# Changing a minibinder against an Actinomycetes zinc-finger protein

The target was a zinc-finger domain-containing protein from Actinomycetes, possibly a single domain of it.

Target sequence: MTKREPLSPEAVERLIAATEPWLSCDDCFEQIDAAIDKVVDSTGSMSEELRVHLSACAVCCEEARSLAALVAEEHGLSPAEAVARLDAALRIR

Starting binder: SEVLRELERMADESIRLALEVMEENGMEEEVRRIRAEVDGMSLKEKAELVMELFKEVLEIQKKLPKMPKAVEKAIKAGREFLKALLPYLQ

Predicted complex (target, then binder):
């Protein structure tokens, strides 16, 4: 059992920074539709926060893949092509 | 004041969620000891506990292949409390 670290602005800032960039599943849900449309039609990039979240959260990632497949036709793509564009966007670090 | 009461509610929520993560990850005896102590803590003591538990949750997360919802909730609550607390430390 270690003694607790004293409270200081520097210690608090360090702990907050250790979790950045942060995006919750709820935040992800609010923005995923627009982000997927832009990625599938190559008119925009995915924010760093969203990319990091989808790389770490299997549930949200599977929802994003399903959404990409769903919107593929209106972008002139097969479901597989749309999902491939999402997968490529997630590999950019 | 109302600010201090809100900070204490946020600390209590952060502590509760972090302890649930720890309990689900095999730290049941440590969780039991902390739960017995928390009712007597001042806000300052709770804030120091939040920092300790936040570090523990992050260590648990590093061992997992994906972030469980329980871990996400604990990190979110800890972040919210720490951000709200920060202006009062400067």
């Amino acid at each position: 059992m270690t003694k607790r670290e004293p409270l200081s602005p520097e210690a608090v800032e360090r702990l907050i920074a250790a979790t950045e960039p942060w995006l919750s599943c709820d935040d992800c849900f609010e923005q995923i539709d627009a982000a997927i449309d832009k990625v599938v039609d190559s008119t925009g990039s995915m924010s760093e926060e969203l990319r990091v979240h989808l790389s770490a959260c299997a549930v949200c990632c599977e929802e994003a893949r399903s959404l990409a497949a769903l919107v593929a036709e209106e972008h002139g793509l097969s479901p597989a092509e749309a999902v491939a564009r999402l997968d490529a966007a997630l590999r950019i670090r | 004041s109302e600010v201090l009461r809100e900070l204490e509610r946020m600390a209590d929520e952060s502590i509760r969620l972090a302890l649930e993560v720890m309990e689900e990850n095999g730290m049941e005896e440590e969780v039991r000891r902390i739960r017995a102590e928390v009712d007597g803590m001042s806000l300052k003591e709770k804030a120091e506990l939040v920092m300790e538990l936040f570090k523990e949750v992050l260590e648990i997360q590093k061992k997992l292949p994906k972030m469980p919802k329980a871990v996400e909730k604990a990190i979110k609550a800890g972040r919210e409390f720490l951000k709200a607390l920060l202006p009062y430390l400067q």

All structures and binding outcomes here are computed predictions, untested by experiment.

## 1. K76Q

The K76Q change improved predicted binding over the starting design. In the binder's helix 4, Lys76 had only grazed the target's Trp22, Ser24 and Asp26, whereas Gln76 formed a hydrogen bond with Trp22. An amide can accept a bond from the indole NH, which may have helped in this setting, though it need not explain the gain. This mutant became the template, the best design so far and the basis for further changes.

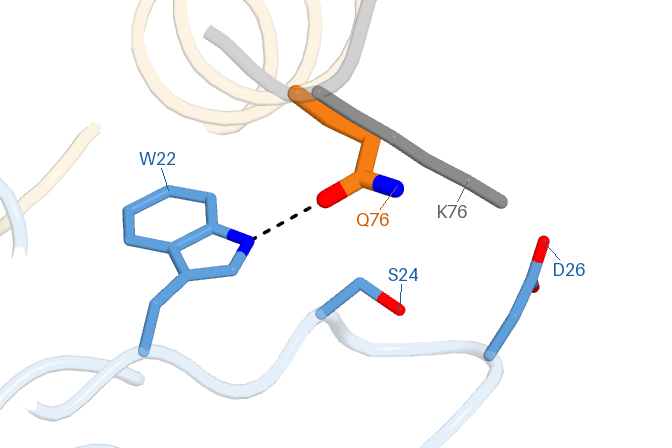
K76Q beside the target's Trp22, Ser24 and Asp26, with the old side chain gray, the new one orange and target residues blue. These views use one predicted model apiece and draw its polar contacts as dashes; the description keeps to bonds found in a majority of the models.

## 2. L89F

With L89F, predicted binding was unchanged, and the template stayed. Leu89, near the end of binder helix 4, lay against the target's Leu7, Pro9 and Val12. Phenylalanine kept these contacts and also reached Ser8. The patch apparently had room for a ring but offered little reward for it.

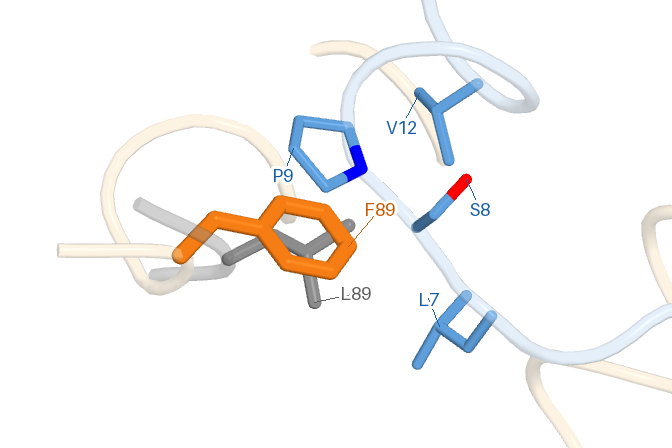
L89F with the target's Leu7, Ser8, Pro9 and Val12.

## 3. E52S/L86Y

E52S/L86Y left the modelled interaction about as strong as the template's and was not kept. In binder helix 3, serine gave up the salt bridge and packing that Glu52 had made with the target's Arg4. In helix 4, Tyr86 preserved leucine's contacts with the target's Pro9, Val12 and Glu13 and added a hydrogen bond to Glu13. A loss and a gain may have cancelled, or neither mattered much.

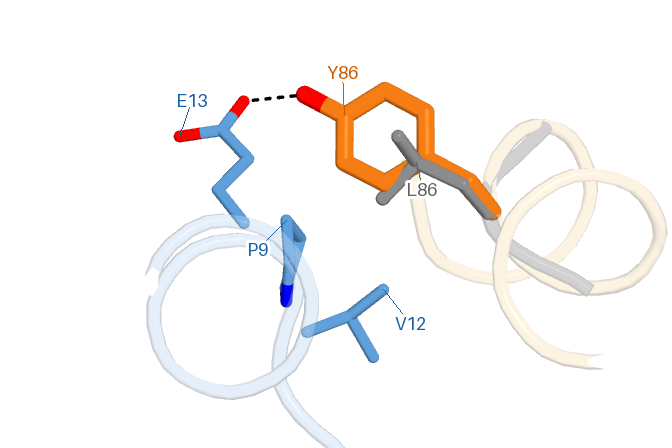
L86Y with the target's Pro9, Val12 and Glu13.

## 4. A47I

A47I made no appreciable difference to predicted binding, so alanine stayed. Both side chains at this helix 3 position rested against the target's Leu7. Nearby, the binder's Met51 gained the target's Ala11 and Val12 but lost Glu5. The extra bulk seemed to redistribute packing without improving it.

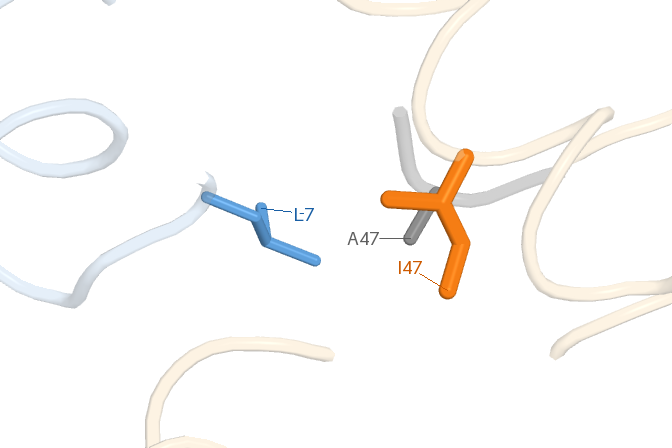
A47I beside the target's Leu7.

## 5. L49V/Q61R

L49V/Q61R, both in binder helix 3, was predicted to improve binding. Val49 lay against the target's Arg4, as leucine had. Gln61 had made no stable contact, and Arg61 only brushed the target's Ala56. Elsewhere, the binder's Glu48 gained packing on the target's Pro6 and a hydrogen bond to the Leu7 backbone.

The helix may have seated better, but these contacts did not clearly explain the gain, and neither change could be credited alone. Both entered the template.

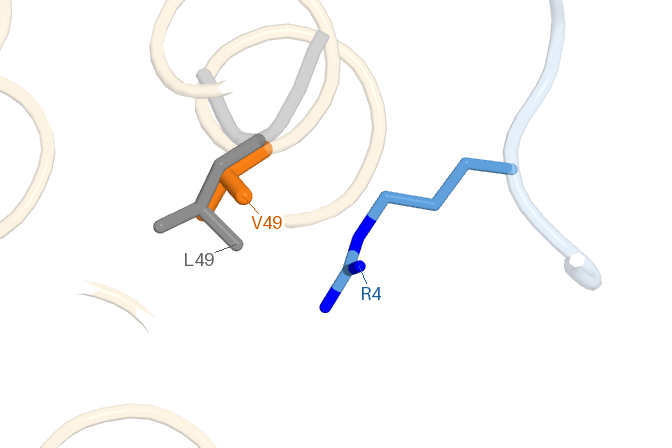
L49V beside the target's Arg4.

## 6. L89N

Predicted binding held steady with L89N, which was not adopted. Unlike leucine, the binder's Asn89 missed the target's Val12, but it retained Leu7 and Pro9 and hydrogen-bonded to the Ser8 backbone. Its tolerance of a polar residue suggested that this position lay at the rim of the hydrophobic patch.

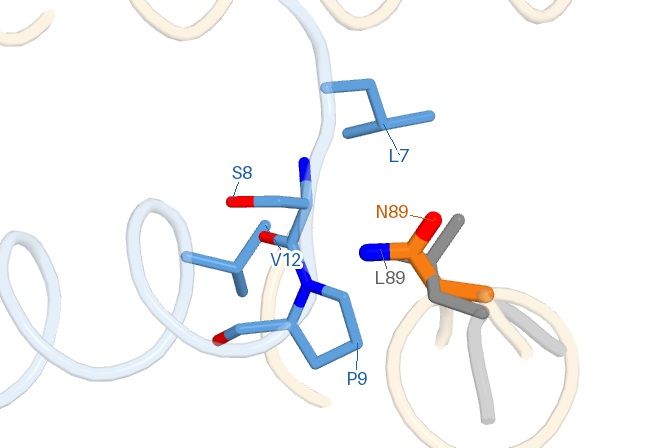
L89N with the target's Leu7, Ser8, Pro9 and Val12.

## 7. E37D/R79Y

The modelled interaction became far weaker with E37D/R79Y, and the mutant was discarded. In binder helix 2, Glu37 had formed a salt bridge with the target's Arg4, which the shorter aspartate did not make. In helix 4, Arg79 had lain against the target's Thr19 and Trp22 and hydrogen-bonded to Thr19. Tyrosine touched these as well as Ile16 and Glu20, but its hydrogen bond went to Glu20.

The binder's Leu58 and Ile75 also lost contact with the target's Thr19. A rigid ring may have fitted this central site less well than a flexible, positive arginine, although the effect could not be separated from that of E37D.

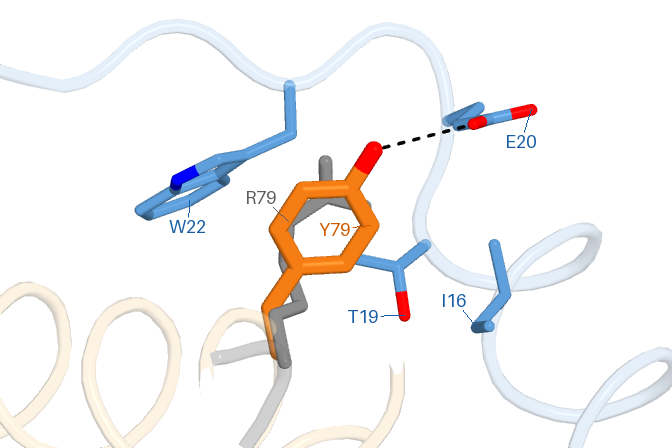
R79Y with the target's Ile16, Thr19, Glu20 and Trp22.

## 8. E52D/K66M

For E52D/K66M, predicted binding was unchanged, and neither change was retained. The binder's Asp52 lost glutamate's salt bridge to the target's Arg4 and touched Met1 instead. In the binder loop between helices 3 and 4, Met66 gave up lysine's hydrogen bond to the target's Ser55 backbone while extending its packing from Ala56 to Cys57 and Ala58. Nonpolar contact may have offset the lost polar bonds.

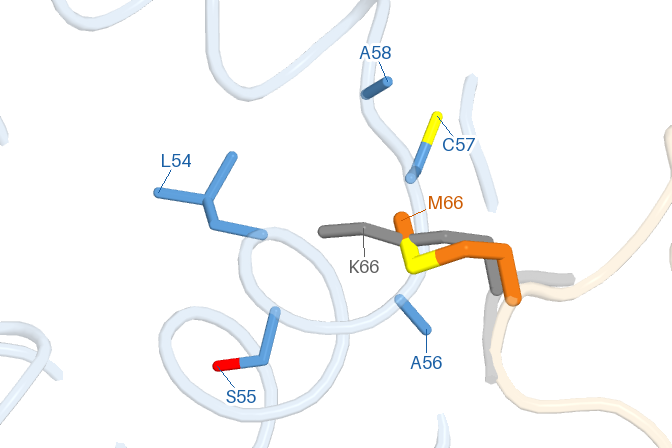
K66M with the target's Leu54, Ser55, Ala56, Cys57 and Ala58.

## 9. Q90A

Q90A neither improved nor reduced predicted binding, leaving the template in place. The binder's last residue, Gln90, had rested on the target's Pro9, which alanine hardly reached. Chain ends are often mobile, so this contact was probably worth little.

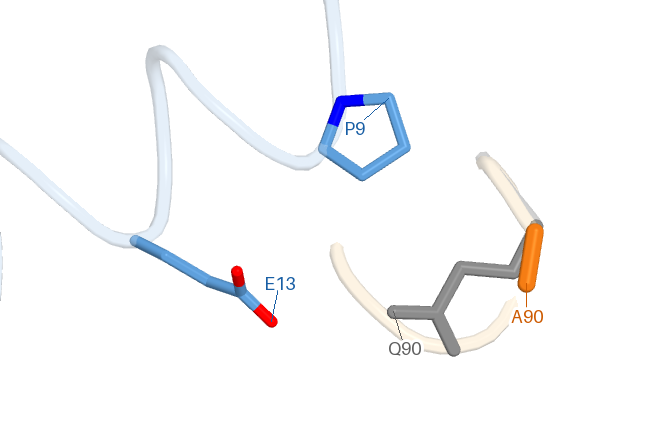
Q90A near the target's Pro9 and Glu13.

## 10. Q90T

Q90T also left predicted binding where it was and was set aside. Threonine lost glutamine's contact with the target's Pro9 and found no lasting partner, further evidence that the binder's terminal side chain contributed little.

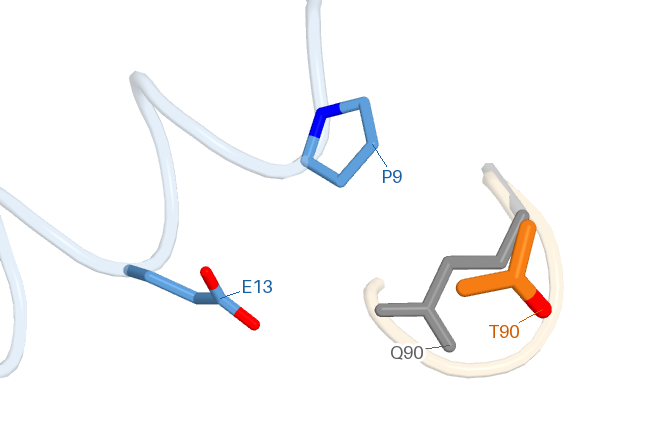
Q90T near the target's Pro9 and Glu13.

## 11. V49D

The modelled interaction was no stronger or weaker with V49D, so valine remained. In binder helix 3, Asp49 replaced packing against the target's Arg4 with a salt bridge. The binder's Glu48 also paired with Arg4, while Glu37 let go of it and Glu48 lost its contacts with the target's Pro6 and Leu7 backbone. In an already acidic neighbourhood, another carboxylate seemed merely to change the arginine's partners.

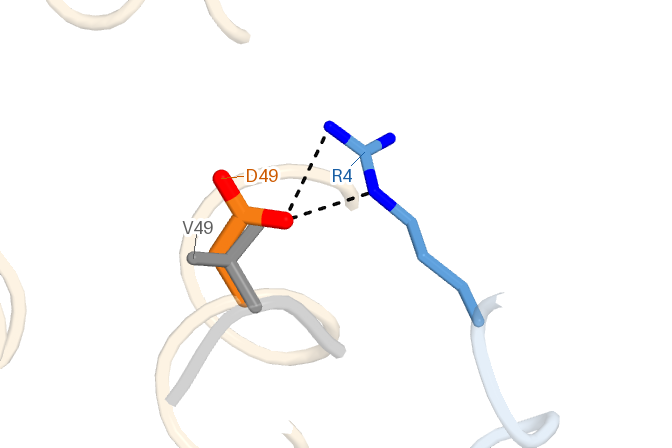
V49D beside the target's Arg4.

## 12. I75G/L86P

I75G/L86P left predicted binding essentially unchanged and was not carried forward. In binder helix 4, Ile75 had packed against the target's Thr19 and Trp22, whereas glycine scarcely touched Trp22. Pro86 lost leucine's contacts with the target's Pro9, Val12 and Glu13.

The binder shifted, bringing its Arg61 backbone and Leu64 against the target's Ala58, which may have compensated. Glycine and proline both tend to destabilize helices, so this tolerance deserved caution.

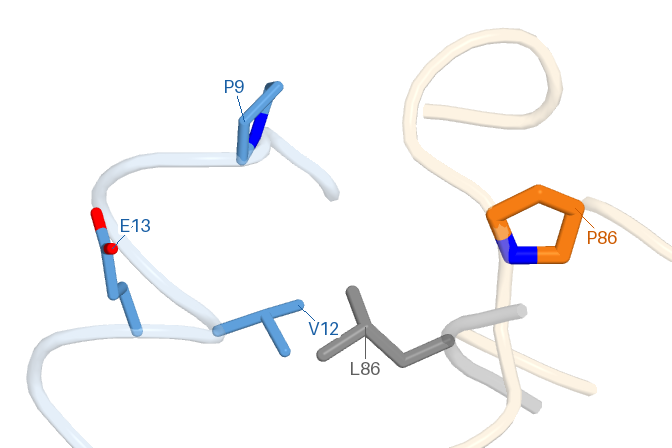
L86P with the target's Pro9, Val12 and Glu13.

## 13. V3E

V3E had no real effect on predicted binding and was dropped. Neither valine nor glutamate at this site in binder helix 1 engaged the target. The binder's Glu48 nevertheless lost its contacts with the target's Pro6 and Leu7 backbone, suggesting that they were easily disturbed and not essential.

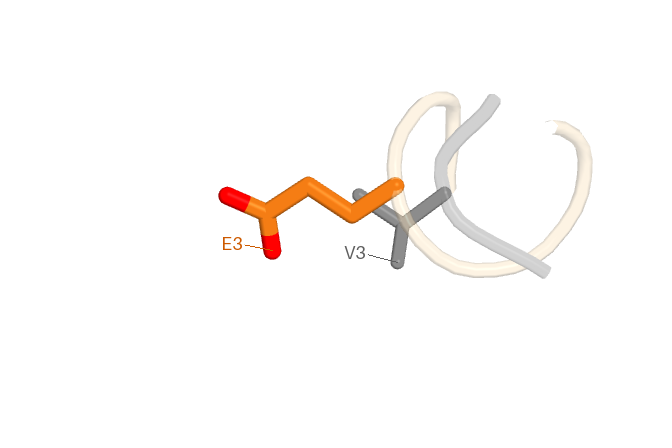
V3E, with no target residue close enough to be drawn.

## 14. E48I/L89V

With E48I/L89V, predicted binding again matched the template, which was retained. In binder helix 3, Ile48 still touched the target's Arg4 but lost glutamate's packing on Pro6 and Leu7 and its hydrogen bond to the Leu7 backbone. Val89 kept the target's Leu7 and Pro9, exchanging Val12 for Ser8. Both binder positions appeared permissive.

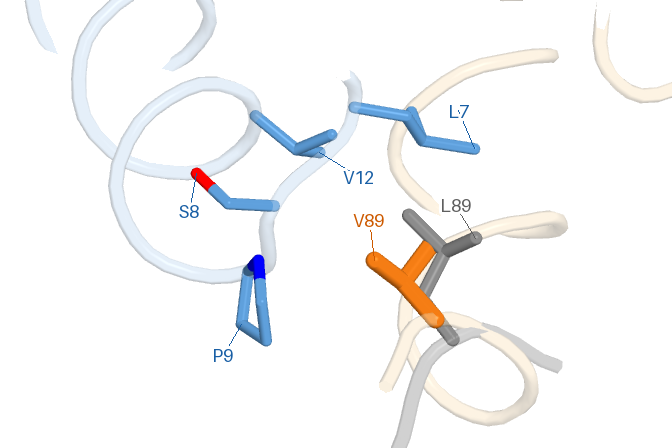
L89V with the target's Leu7, Ser8, Pro9 and Val12.

## 15. M67N

The modelled interaction got stronger with M67N, which joined the template. In the binder loop before helix 4, Met67 had packed on the target's Trp22 and shared a backbone hydrogen bond with Ala56. Asn67 made no persistent target contact, and the binder's Lys66 also released the target's Ser55 and Ala56. Meanwhile, the binder's Arg61 settled against the target's Ala56 and Cys57.

Asparagine's own contacts could not explain the gain. Replacing methionine may have let the loop rearrange and the end of helix 3 approach more closely.

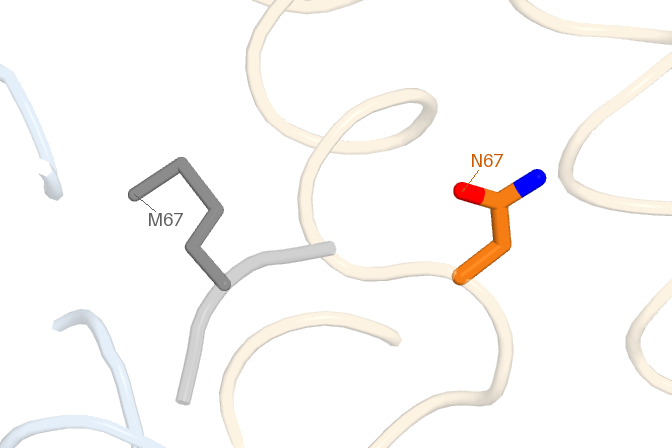
M67N, with the old binder laid onto the new pose and no target residue close enough to be drawn.

## 16. E52Y/L86K

Predicted binding was unchanged by E52Y/L86K, and the template stood. The binder's Tyr52 still lay against the target's Arg4 but could not make glutamate's salt bridge. Lys86 lost leucine's contact with the target's Pro9, kept Val12 and Glu13, and formed a salt bridge with Glu13. One ion pair may have stood in for the other, or both were of modest value.

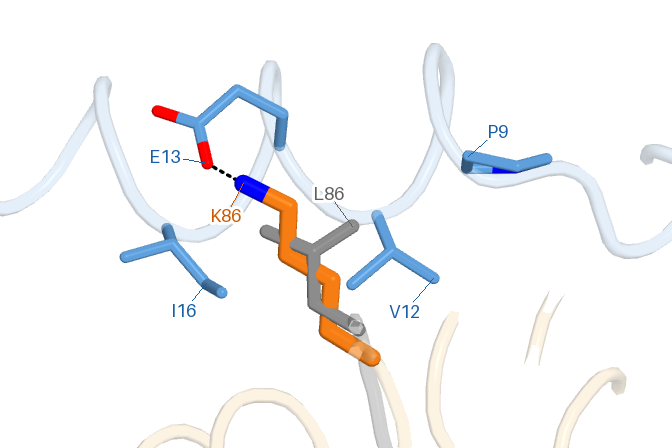
L86K with the target's Pro9, Val12, Glu13 and Ile16.

## 17. P65V/K83F

P65V/K83F produced no clear shift in predicted binding and was not kept. At binder loop position 65, proline and valine both only skimmed the target's Val59. In helix 4, Phe83 maintained lysine's packing on the target's Ile16 but lost its salt bridge to Glu20. Covering Ile16 may have been enough here, whatever the charge.

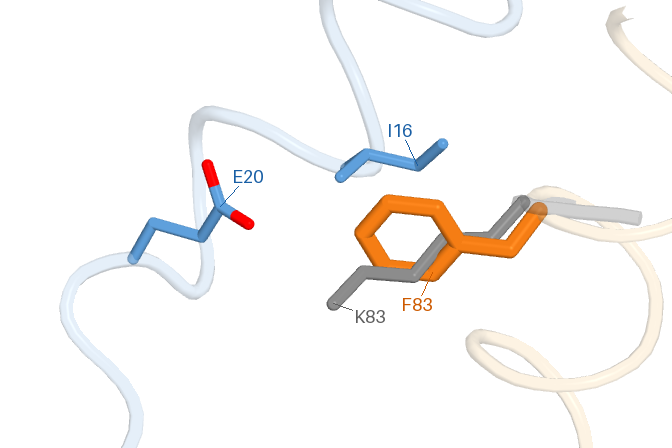
K83F with the target's Ile16 and Glu20.

## 18. Q76K

Restoring the original lysine with Q76K left predicted binding unchanged, so glutamine stayed. In this template, the binder's Gln76 simply packed on the target's Trp22, without the earlier hydrogen bond, and lysine did likewise. Glutamine's initial advantage apparently depended on the surrounding design.

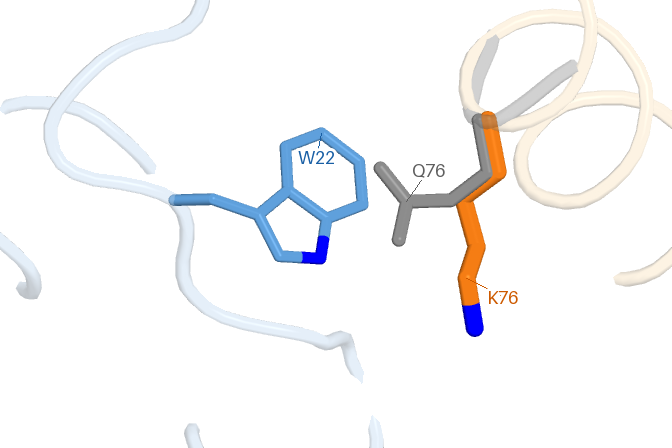
Q76K beside the target's Trp22.

## What the predictions favor for this target

The best design was mutant 15, carrying L49V/Q61R/M67N/K76Q. Its predicted binding was greatly improved over the start, and its interface was modelled with confidence.

Final binder: SEVLRELERMADESIRLALEVMEENGMEEEVRRIRAEVDGMSLKEKAEVVMELFKEVLEIRKKLPKNPKAVEKAIQAGREFLKALLPYLQ

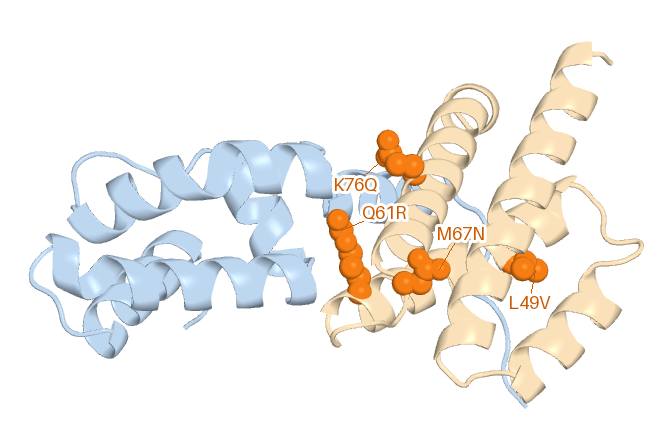
The final complex, with the target pale blue, the binder pale orange and side chains that differ from the start as orange spheres.

The predictions favored a nonpolar face on binder helices 3 and 4. Met51, Phe54, Leu82 and Leu85 together covered the target's Leu7, Val12, Leu15, Ile16 and Thr19, while Glu72 packed on the target's Trp22 and hydrogen-bonded to the Cys25 backbone. These binder positions were never varied, so their importance was inferred from contacts alone.

Binder position 79 appeared to suit arginine, which in the final model lay against the target's Trp22, hydrogen-bonded to Thr19 and paired with Glu20. Near the target's Arg4, the models supported acidic partners such as the binder's Glu37 and Glu52, though Glu52 was replaceable and an extra acid added nothing.

Around the binder loop, the favored arrangement had a small, polar Asn67 free of the target, a long Arg61 against the target's Trp22, Ala56 and Cys57, and Leu64 against Ala58, Val59 and Glu62. Binder position 76 accepted glutamine or lysine in this setting, and positions 47, 48, 83, 86, 89 and 90 tolerated substitution without predicted benefit.

The clearest thing to avoid was E37D/R79Y, so the predictions favor keeping both Glu37 and Arg79 in the binder. They gave no reason to add bulk or charge at the rim merely to make more contacts.